# Tuning a nanobody against the ribonuclease VapC

The target was the ribonuclease VapC from Emticicia, possibly a single domain of the full protein: MVLLDTNVIIGYIRKDVSCPPERFISIITVGELKAFSIKSKWGAEKRLRLNKYLQTLQVLDIDEKISDIYAEIDAFSQGLHPEKKLTISSRNMGKNDLWIAATAYFFDIPLQTTDNDFDHLTEFGLKLDKASL

The starting binder was a nanobody (VHH) of 117 residues: QVQLVESGGGLVQPGGSLRLSCAASRSIDDDTNVGWYRQAPGKERESVASHVASGITLYADSVKGRFTISRDNAKNTVYLQMNSLKPEDTAVYYCTTRGLLSKDRSWGQGTQVTVSS

Predicted complex (target, then binder):
Amino acid sequence: MVLLDTNVIIGYIRKDVSCPPERFISIITVGELKAFSIKSKWGAEKRLRLNKYLQTLQVLDIDEKISDIYAEIDAFSQGLHPEKKLTISSRNMGKNDLWIAATAYFFDIPLQTTDNDFDHLTEFGLKLDKASL
Amino acid sequence: QVQLVESGGGLVQPGGSLRLSCAASRSIDDDTNVGWYRQAPGKERESVASHVASGITLYADSVKGRFTISRDNAKNTVYLQMNSLKPEDTAVYYCTTRGLLSKDRSWGQGTQVTVSS
Repeated sequence: MVLLDTNVIIGYIRKDVSCPPERFISIITVGELKAFSIKSKWGAEKRLRLNKYLQTLQVLDIDEKISDIYAEIDAFSQGLHPEKKLTISSRNMGKNDLWIAATAYFFDIPLQTTDNDFDHLTEFGLKLDKASL
Repeated sequence: QVQLVESGGGLVQPGGSLRLSCAASRSIDDDTNVGWYRQAPGKERESVASHVASGITLYADSVKGRFTISRDNAKNTVYLQMNSLKPEDTAVYYCTTRGLLSKDRSWGQGTQVTVSS
């Protein structure tokens, strides 16, 4: 079971590749995908692929307990957490990336991503899957 | 550190049922994620079912509709109800827990489930 970052799903849609089984996305990623399809002016074929993915992937919603993890990850990432110390350079994560990371951590599943923006969170205890598409 | 002890494994015929139990040495509460993993001979350990802190359950596609994870916090016990068992369900089943904000995971020693005619 793996949570997919937004860019991973965009890659699947562009390549017209079937998504592997046991894959999840955040409700935040759903919003990002829909916005990306509008801004990129996707035609009927890519919109159909997007709809198929959204119907087949299990969407993980946010709740109050995920907001607690969001706060922990944000404070940790900025080097401002009183108890959990970051050993590398601090960073100000994008807000959607904070929600996606918090969702993966809450559900205790790896986050699959091609980006380095999550790499420091392995010190927090986030599982990362950096496999290429 | 939480100690976990699985029980309820055994030999069962295809189509049969088993209920696995996992006793925890300390209280498990609504902020504790619990789950079941399995490892078949020659395969990697795989997640089977999870009961996360919000009460949401996740299942591997291979067990959906057949297996049910549950918990009884008053008894510090996690369960896996396994119905319509198949030979491919043969594995060692492991219980696991993690506190919501903890990176430390606890594992049981496992219980053998064998599905054979």

Residues are numbered sequentially along each chain, without an antibody numbering scheme. All structures and effects described here come from a structure prediction model, and real binding may differ.

The site included a helical stretch of the target carrying K65, D68, I69 and E72, and a helical aromatic patch formed by Y105, F106 and F107. Around these lay the target's D63, D108, E123 and F124, with M1, E22 and F24 on one flank. In the starting model, the binder's CDR1 reached target K65, CDR2 lay against F106 and F107, and CDR3 ran along Y105, F106 and I69. Each design was made from the best one so far, called the baseline, and compared with it. Changes always refer to the binder.

## The loops around target K65 and F106

The first design, A53L in CDR2, was a poorer predicted binder than the starting nanobody. A53 had rested against target F106 and made a backbone hydrogen bond to target K65. Leucine touched both residues, but the hydrogen bond was gone. The larger side chain may have been awkward to fit between them, and alanine was kept.

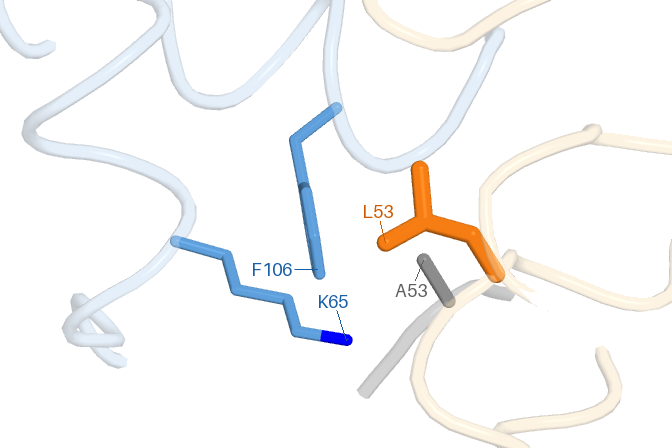
A53L beside target K65 and F106, with the old side chain in gray, the new one in orange and the target's residues in blue. Here and below, any dashes link polar atoms that lie close in one sampled model; the discussion ignores those that don't recur across predictions.

Combining D31Y in CDR1 with S54A in CDR2 was computed to be unfavorable. D31 had formed a salt bridge with target K65, which tyrosine replaced with simple packing. Alanine at 54 lay against target F106 as serine had, while binder A53 lost its backbone hydrogen bond to K65. Removing a charge partner from the lysine is a plausible cause, although neither change was tested alone. Both were dropped.

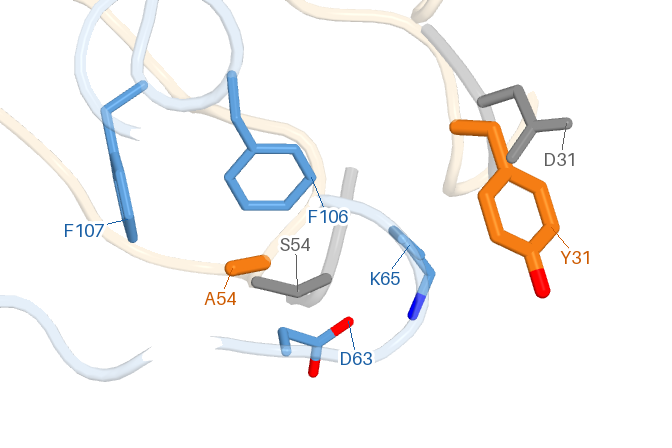
S54A and D31Y with target D63, K65, F106 and F107.

For V52S in CDR2 together with L100E in CDR3, the predicted effect was strongly negative. V52 had packed against target F106 and F107, and L100 against target K65, I69 and F106. With serine and glutamate in their places, the model could not position the binder reliably, so no new contacts can be described. Polar groups are probably poor partners for this greasy surface, but either change could have been responsible. The baseline stood.

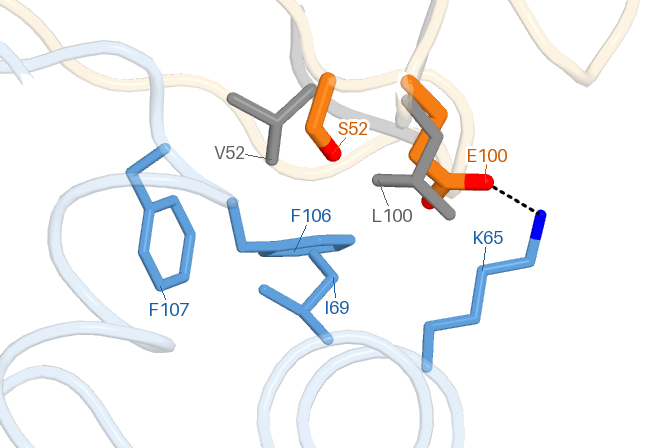
L100E and V52S with target K65, I69, F106 and F107.

## The edge of CDR2, near target M1

Y59F was predicted to be tolerated, with no clear gain or loss. Y59 only grazed target M1, and phenylalanine, which lacks the hydroxyl, did the same. The backbone hydrogen bond from binder A53 to target K65 disappeared here too, suggesting that this bond mattered little by itself. The change was not carried forward.

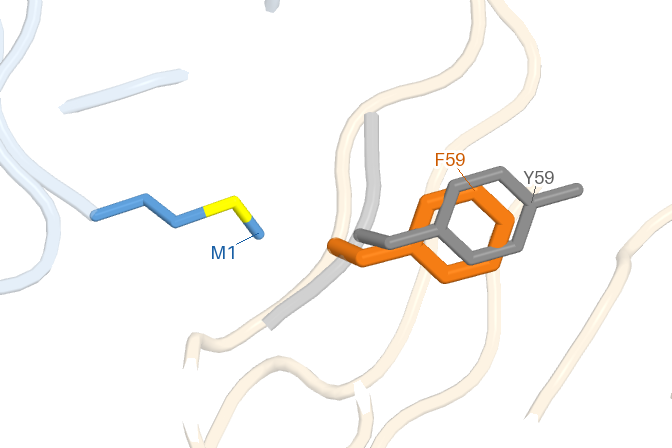
Y59F near target M1.

At the same position, Y59K was also computed to be neutral. Lysine brushed target M1 as lightly as tyrosine had. Since an aromatic ring and a flexible, charged chain served equally well, position 59 appeared to contribute little to the interface. Tyrosine stayed.

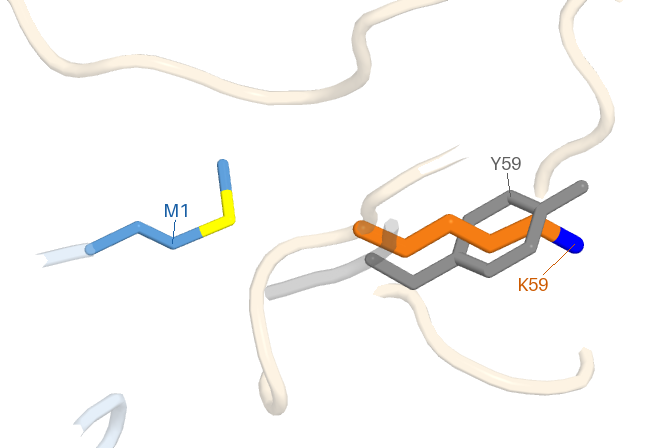
Y59K near target M1.

## CDR2 and CDR3 on the aromatic patch

The design pairing S54N in CDR2 with K103R in CDR3 was a better predicted binder. Asparagine kept serine's contact with target F106 and added a hydrogen bond to target D63. K103 had only skimmed the target around Y105 and E123 to G125. Arginine packed against target K84, Y105 and F124 and hydrogen-bonded to the backbone of E123 and F124, though it also brought its positive charge near that of K84.

Elsewhere, binder R98 lost a hydrogen bond to target Y105 and gained one to the backbone of F106, while binder L100 and L101 came away from target I69. Amide and guanidinium groups both offer hydrogen-bond donors, so either change may have helped. The pair became the new baseline.

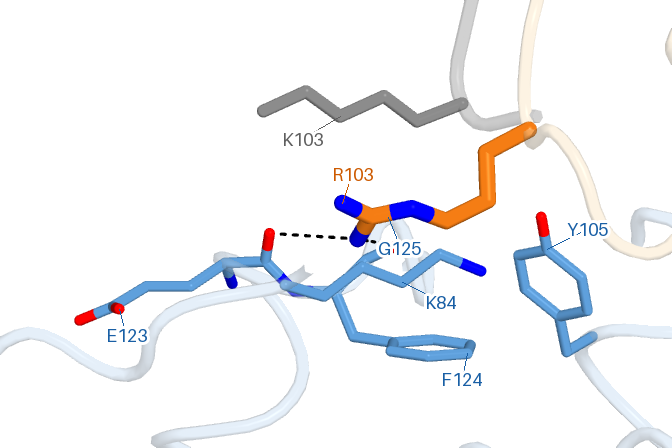
K103R with target K84, Y105, E123, F124 and G125.

A53L, this time accompanied by L100M, was predicted to be severely damaging. Leucine at 53 again touched target K65 and F106 without alanine's backbone hydrogen bond. Methionine at 100 kept F106 and reached K65 and I69, but lacked the backbone hydrogen bond that L100 made to target Y105 in this baseline. Binder D30 also lost its backbone hydrogen bond to K65, and binder N54 left F106. Crowding may have displaced the loops, so that the added packing brought no benefit. Neither change was retained.

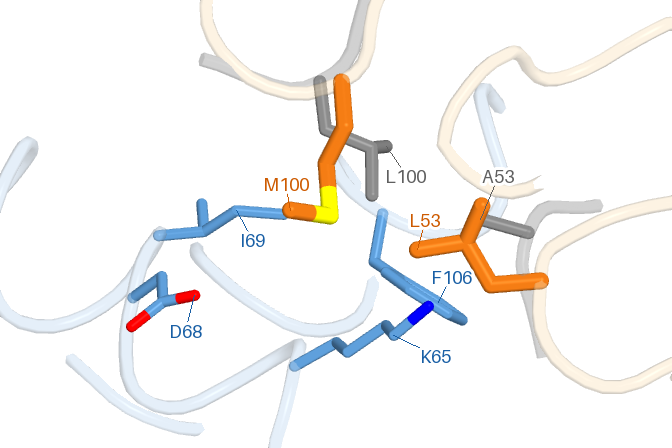
L100M and A53L with target K65, D68, I69 and F106.

On its own, V52F was computed to be favorable. Phenylalanine met the same target residues as valine, F106 and F107, and its broad ring probably covered these aromatic side chains more fully. Binder L100 and L101 regained target I69, and binder R103 was no longer close to the like charge of target K84. Binder A53 traded its backbone hydrogen bond to target K65 for packing, and binder Y37 lost a hydrogen bond to target K127. F52 joined the baseline.

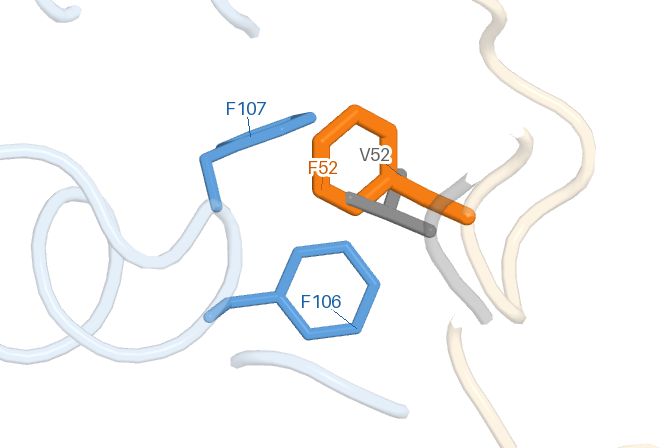
V52F against target F106 and F107.

The predicted effect of N54G was sharply negative. Without a side chain, position 54 lost both its hydrogen bond to target D63 and its packing on F106, leaving only a faint contact with K65. The backbone hydrogen bond from binder D30 to K65 went as well. This single change suggested that asparagine was doing real work in the model, and glycine's flexibility may also have loosened the loop. N54 was kept.

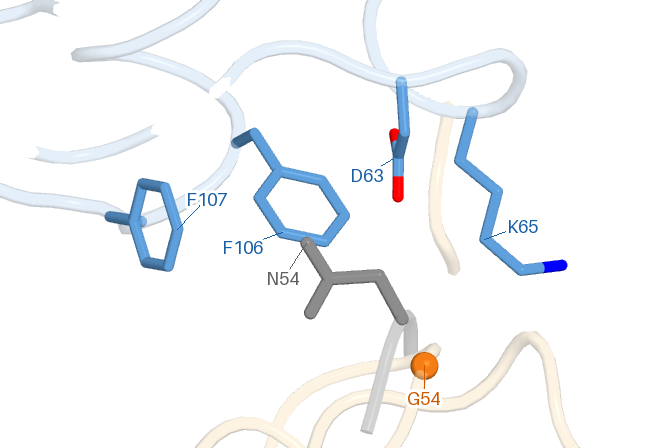
N54G with target D63, K65, F106 and F107.

## CDR1 and CDR3 along the target's K65 helix

D30N in CDR1 left predicted binding essentially unchanged. Aspartate and asparagine both made the backbone hydrogen bond to target K65. A bond of that kind need not depend on side-chain charge, which may explain why the similarly shaped amide could stand in. The baseline kept D30.

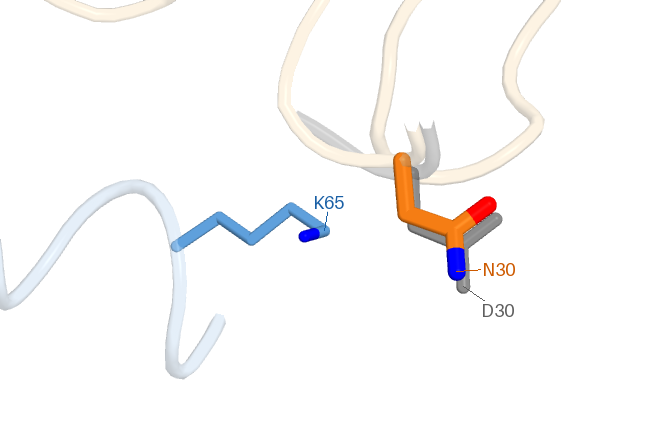
D30N beside target K65.

Two CDR3 changes made together, L100A and S102D, were predicted to be advantageous. L100 had touched target K65, I69 and F106, whereas alanine touched only F106. Aspartate at 102 preserved serine's backbone hydrogen bond to target Y105. Binder L101 lost contact with target E72 and gained D68, and binder R98 lost its salt bridge to target D108. These contacts do not readily explain the gain. A smaller residue at 100 may have let the loop settle, but the two changes were never separated. Both entered the baseline.

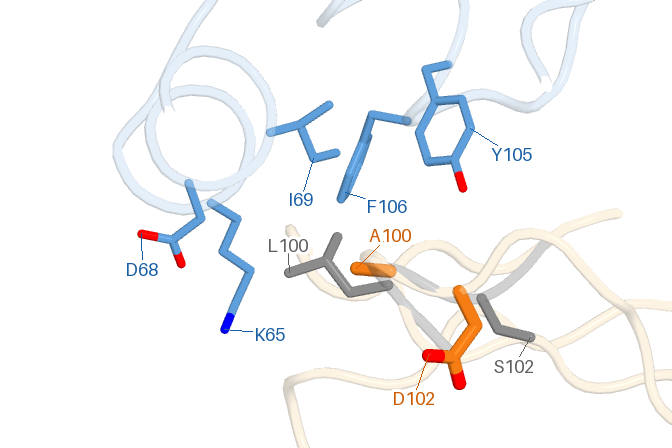
L100A and S102D with target K65, D68, I69, Y105 and F106.

With D30G and A53R, the next design was a much poorer predicted binder. Glycine at 30 made no lasting contact with the target, giving up the backbone hydrogen bond to K65. Arginine at 53 packed on target K65 and F106 as alanine had, and binder L58 picked up target M1. A more flexible CDR1 could have contributed, as could a bulky, positive side chain placed beside a lysine. The pair was discarded.

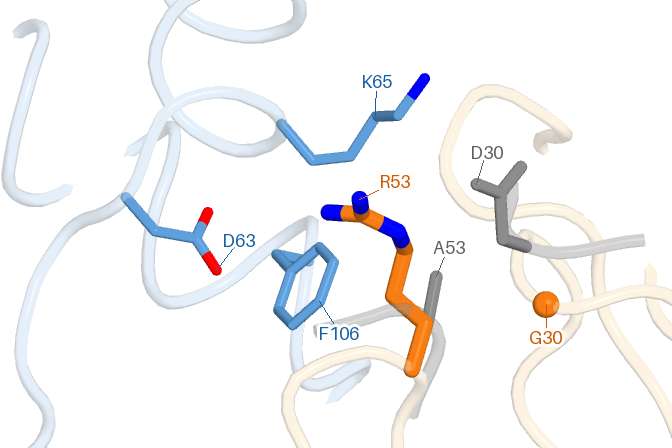
A53R and D30G with target D63, K65 and F106.

I28F in CDR1 was predicted to be tolerated but brought no advantage. Neither isoleucine nor phenylalanine made a steady contact with the target, although binder A53 lost its packing on target F106. The added ring apparently had no target surface to work against, and I28 remained.

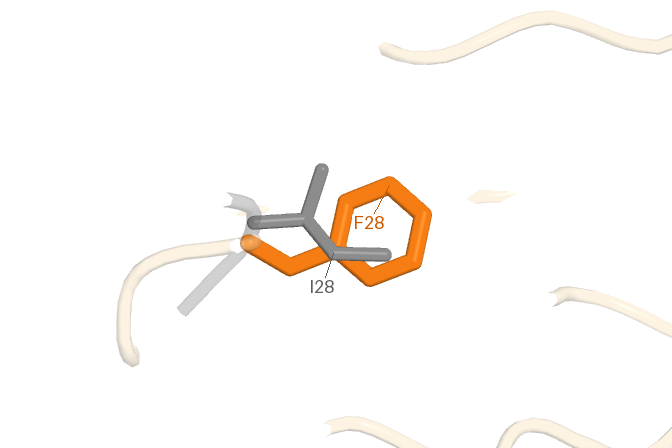
I28F, with no target residue close enough to be drawn.

## CDR2 between target D63 and F107

F52E with N54D was computed to be highly unfavorable. F52 had covered target F106 and F107, while N54 had touched F106 and hydrogen-bonded to D63. With both made acidic, the model found no dependable binding arrangement. Judging from the baseline, glutamate would have put a charge against the aromatic rings, and aspartate would have faced the negative D63. Either could have been costly, and neither was kept.

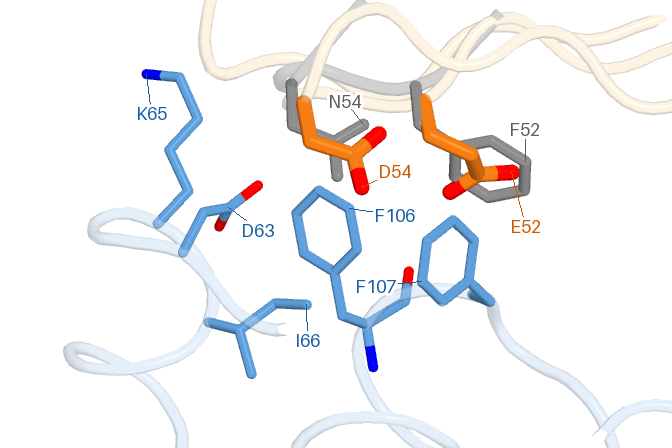
N54D and F52E, with the variant laid onto the earlier design's pose, beside target D63, K65, I66, F106 and F107.

N54R alone also gave a far poorer predicted binder. In place of asparagine's hydrogen bond to target D63 and contact with F106, arginine formed a salt bridge with D63, hydrogen-bonded to the backbone of target D61 and packed on F107. The rest of the interface shifted, however. Binder F52 left target F106 and touched M1, binder D30 lost its backbone hydrogen bond to target K65, and binder A53 lost its packing there. New contacts from binder D31 to K65 and binder N33 to F107 did not compensate. The long side chain seems to have gained its salt bridge at the expense of the overall fit, so N54 stayed.

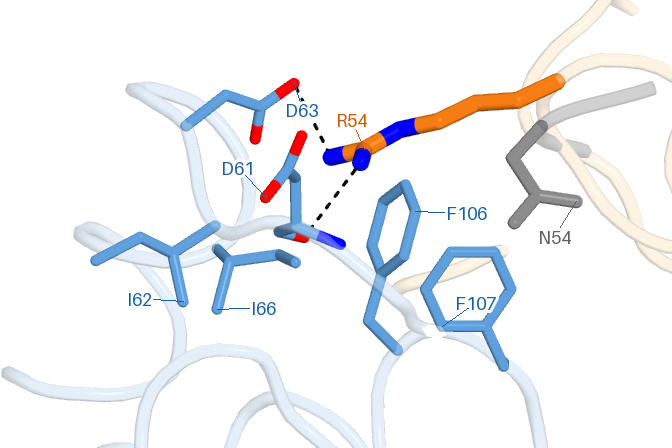
N54R, with the old binder laid onto the new pose, beside target D61, I62, D63, I66, F106 and F107.

## What the predictions favor against VapC

The best design carried V52F, S54N, L100A, S102D and K103R. It was a far better predicted binder than the starting nanobody, with a confidently modelled interface, and had this sequence: QVQLVESGGGLVQPGGSLRLSCAASRSIDDDTNVGWYRQAPGKERESVASHFANGITLYADSVKGRFTISRDNAKNTVYLQMNSLKPEDTAVYYCTTRGALDRDRSWGQGTQVTVSS

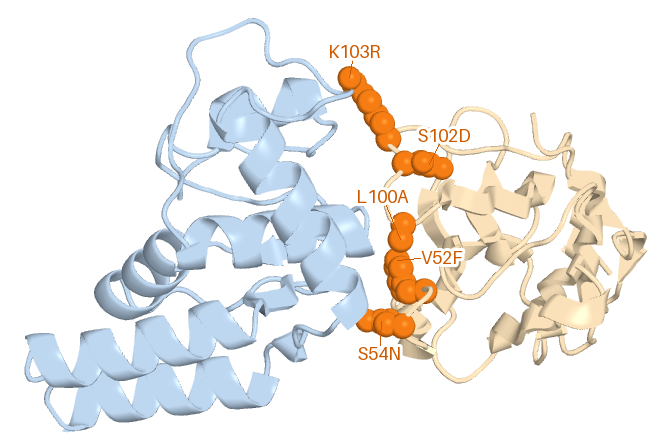
The whole final complex, with the target in pale blue, the binder in pale orange and the side chains that differ from the start as orange spheres.

The predictions favored hydrophobic cover over target F106 and F107, with phenylalanine at binder position 52 supported by I56. Beside it, they favored a small residue at 53 and asparagine at 54, which reached target D63 while staying on F106. At target K65, the best design kept the salt bridge from binder D31 and the backbone hydrogen bond from binder D30. Several of the largest predicted losses involved that hydrogen bond, although always alongside other lost contacts or changes.

In CDR3, the favored arrangement had alanine at 100 against target F106, L101 against target D68 and I69, and backbone hydrogen bonds to target Y105, including one from D102. Binder R103 reached the backbone of target E123, and binder R105 paired with target D108. The support for A100, D102 and R103 came only from paired changes.

The predictions argued against bulk at 53 and against glycine or arginine at 54. Less directly, they disfavored polar or acidic residues facing the aromatic patch, an acid next to target D63, and removal of the charge at 31. The changes tried at peripheral positions 28 and 59 offered no predicted gain.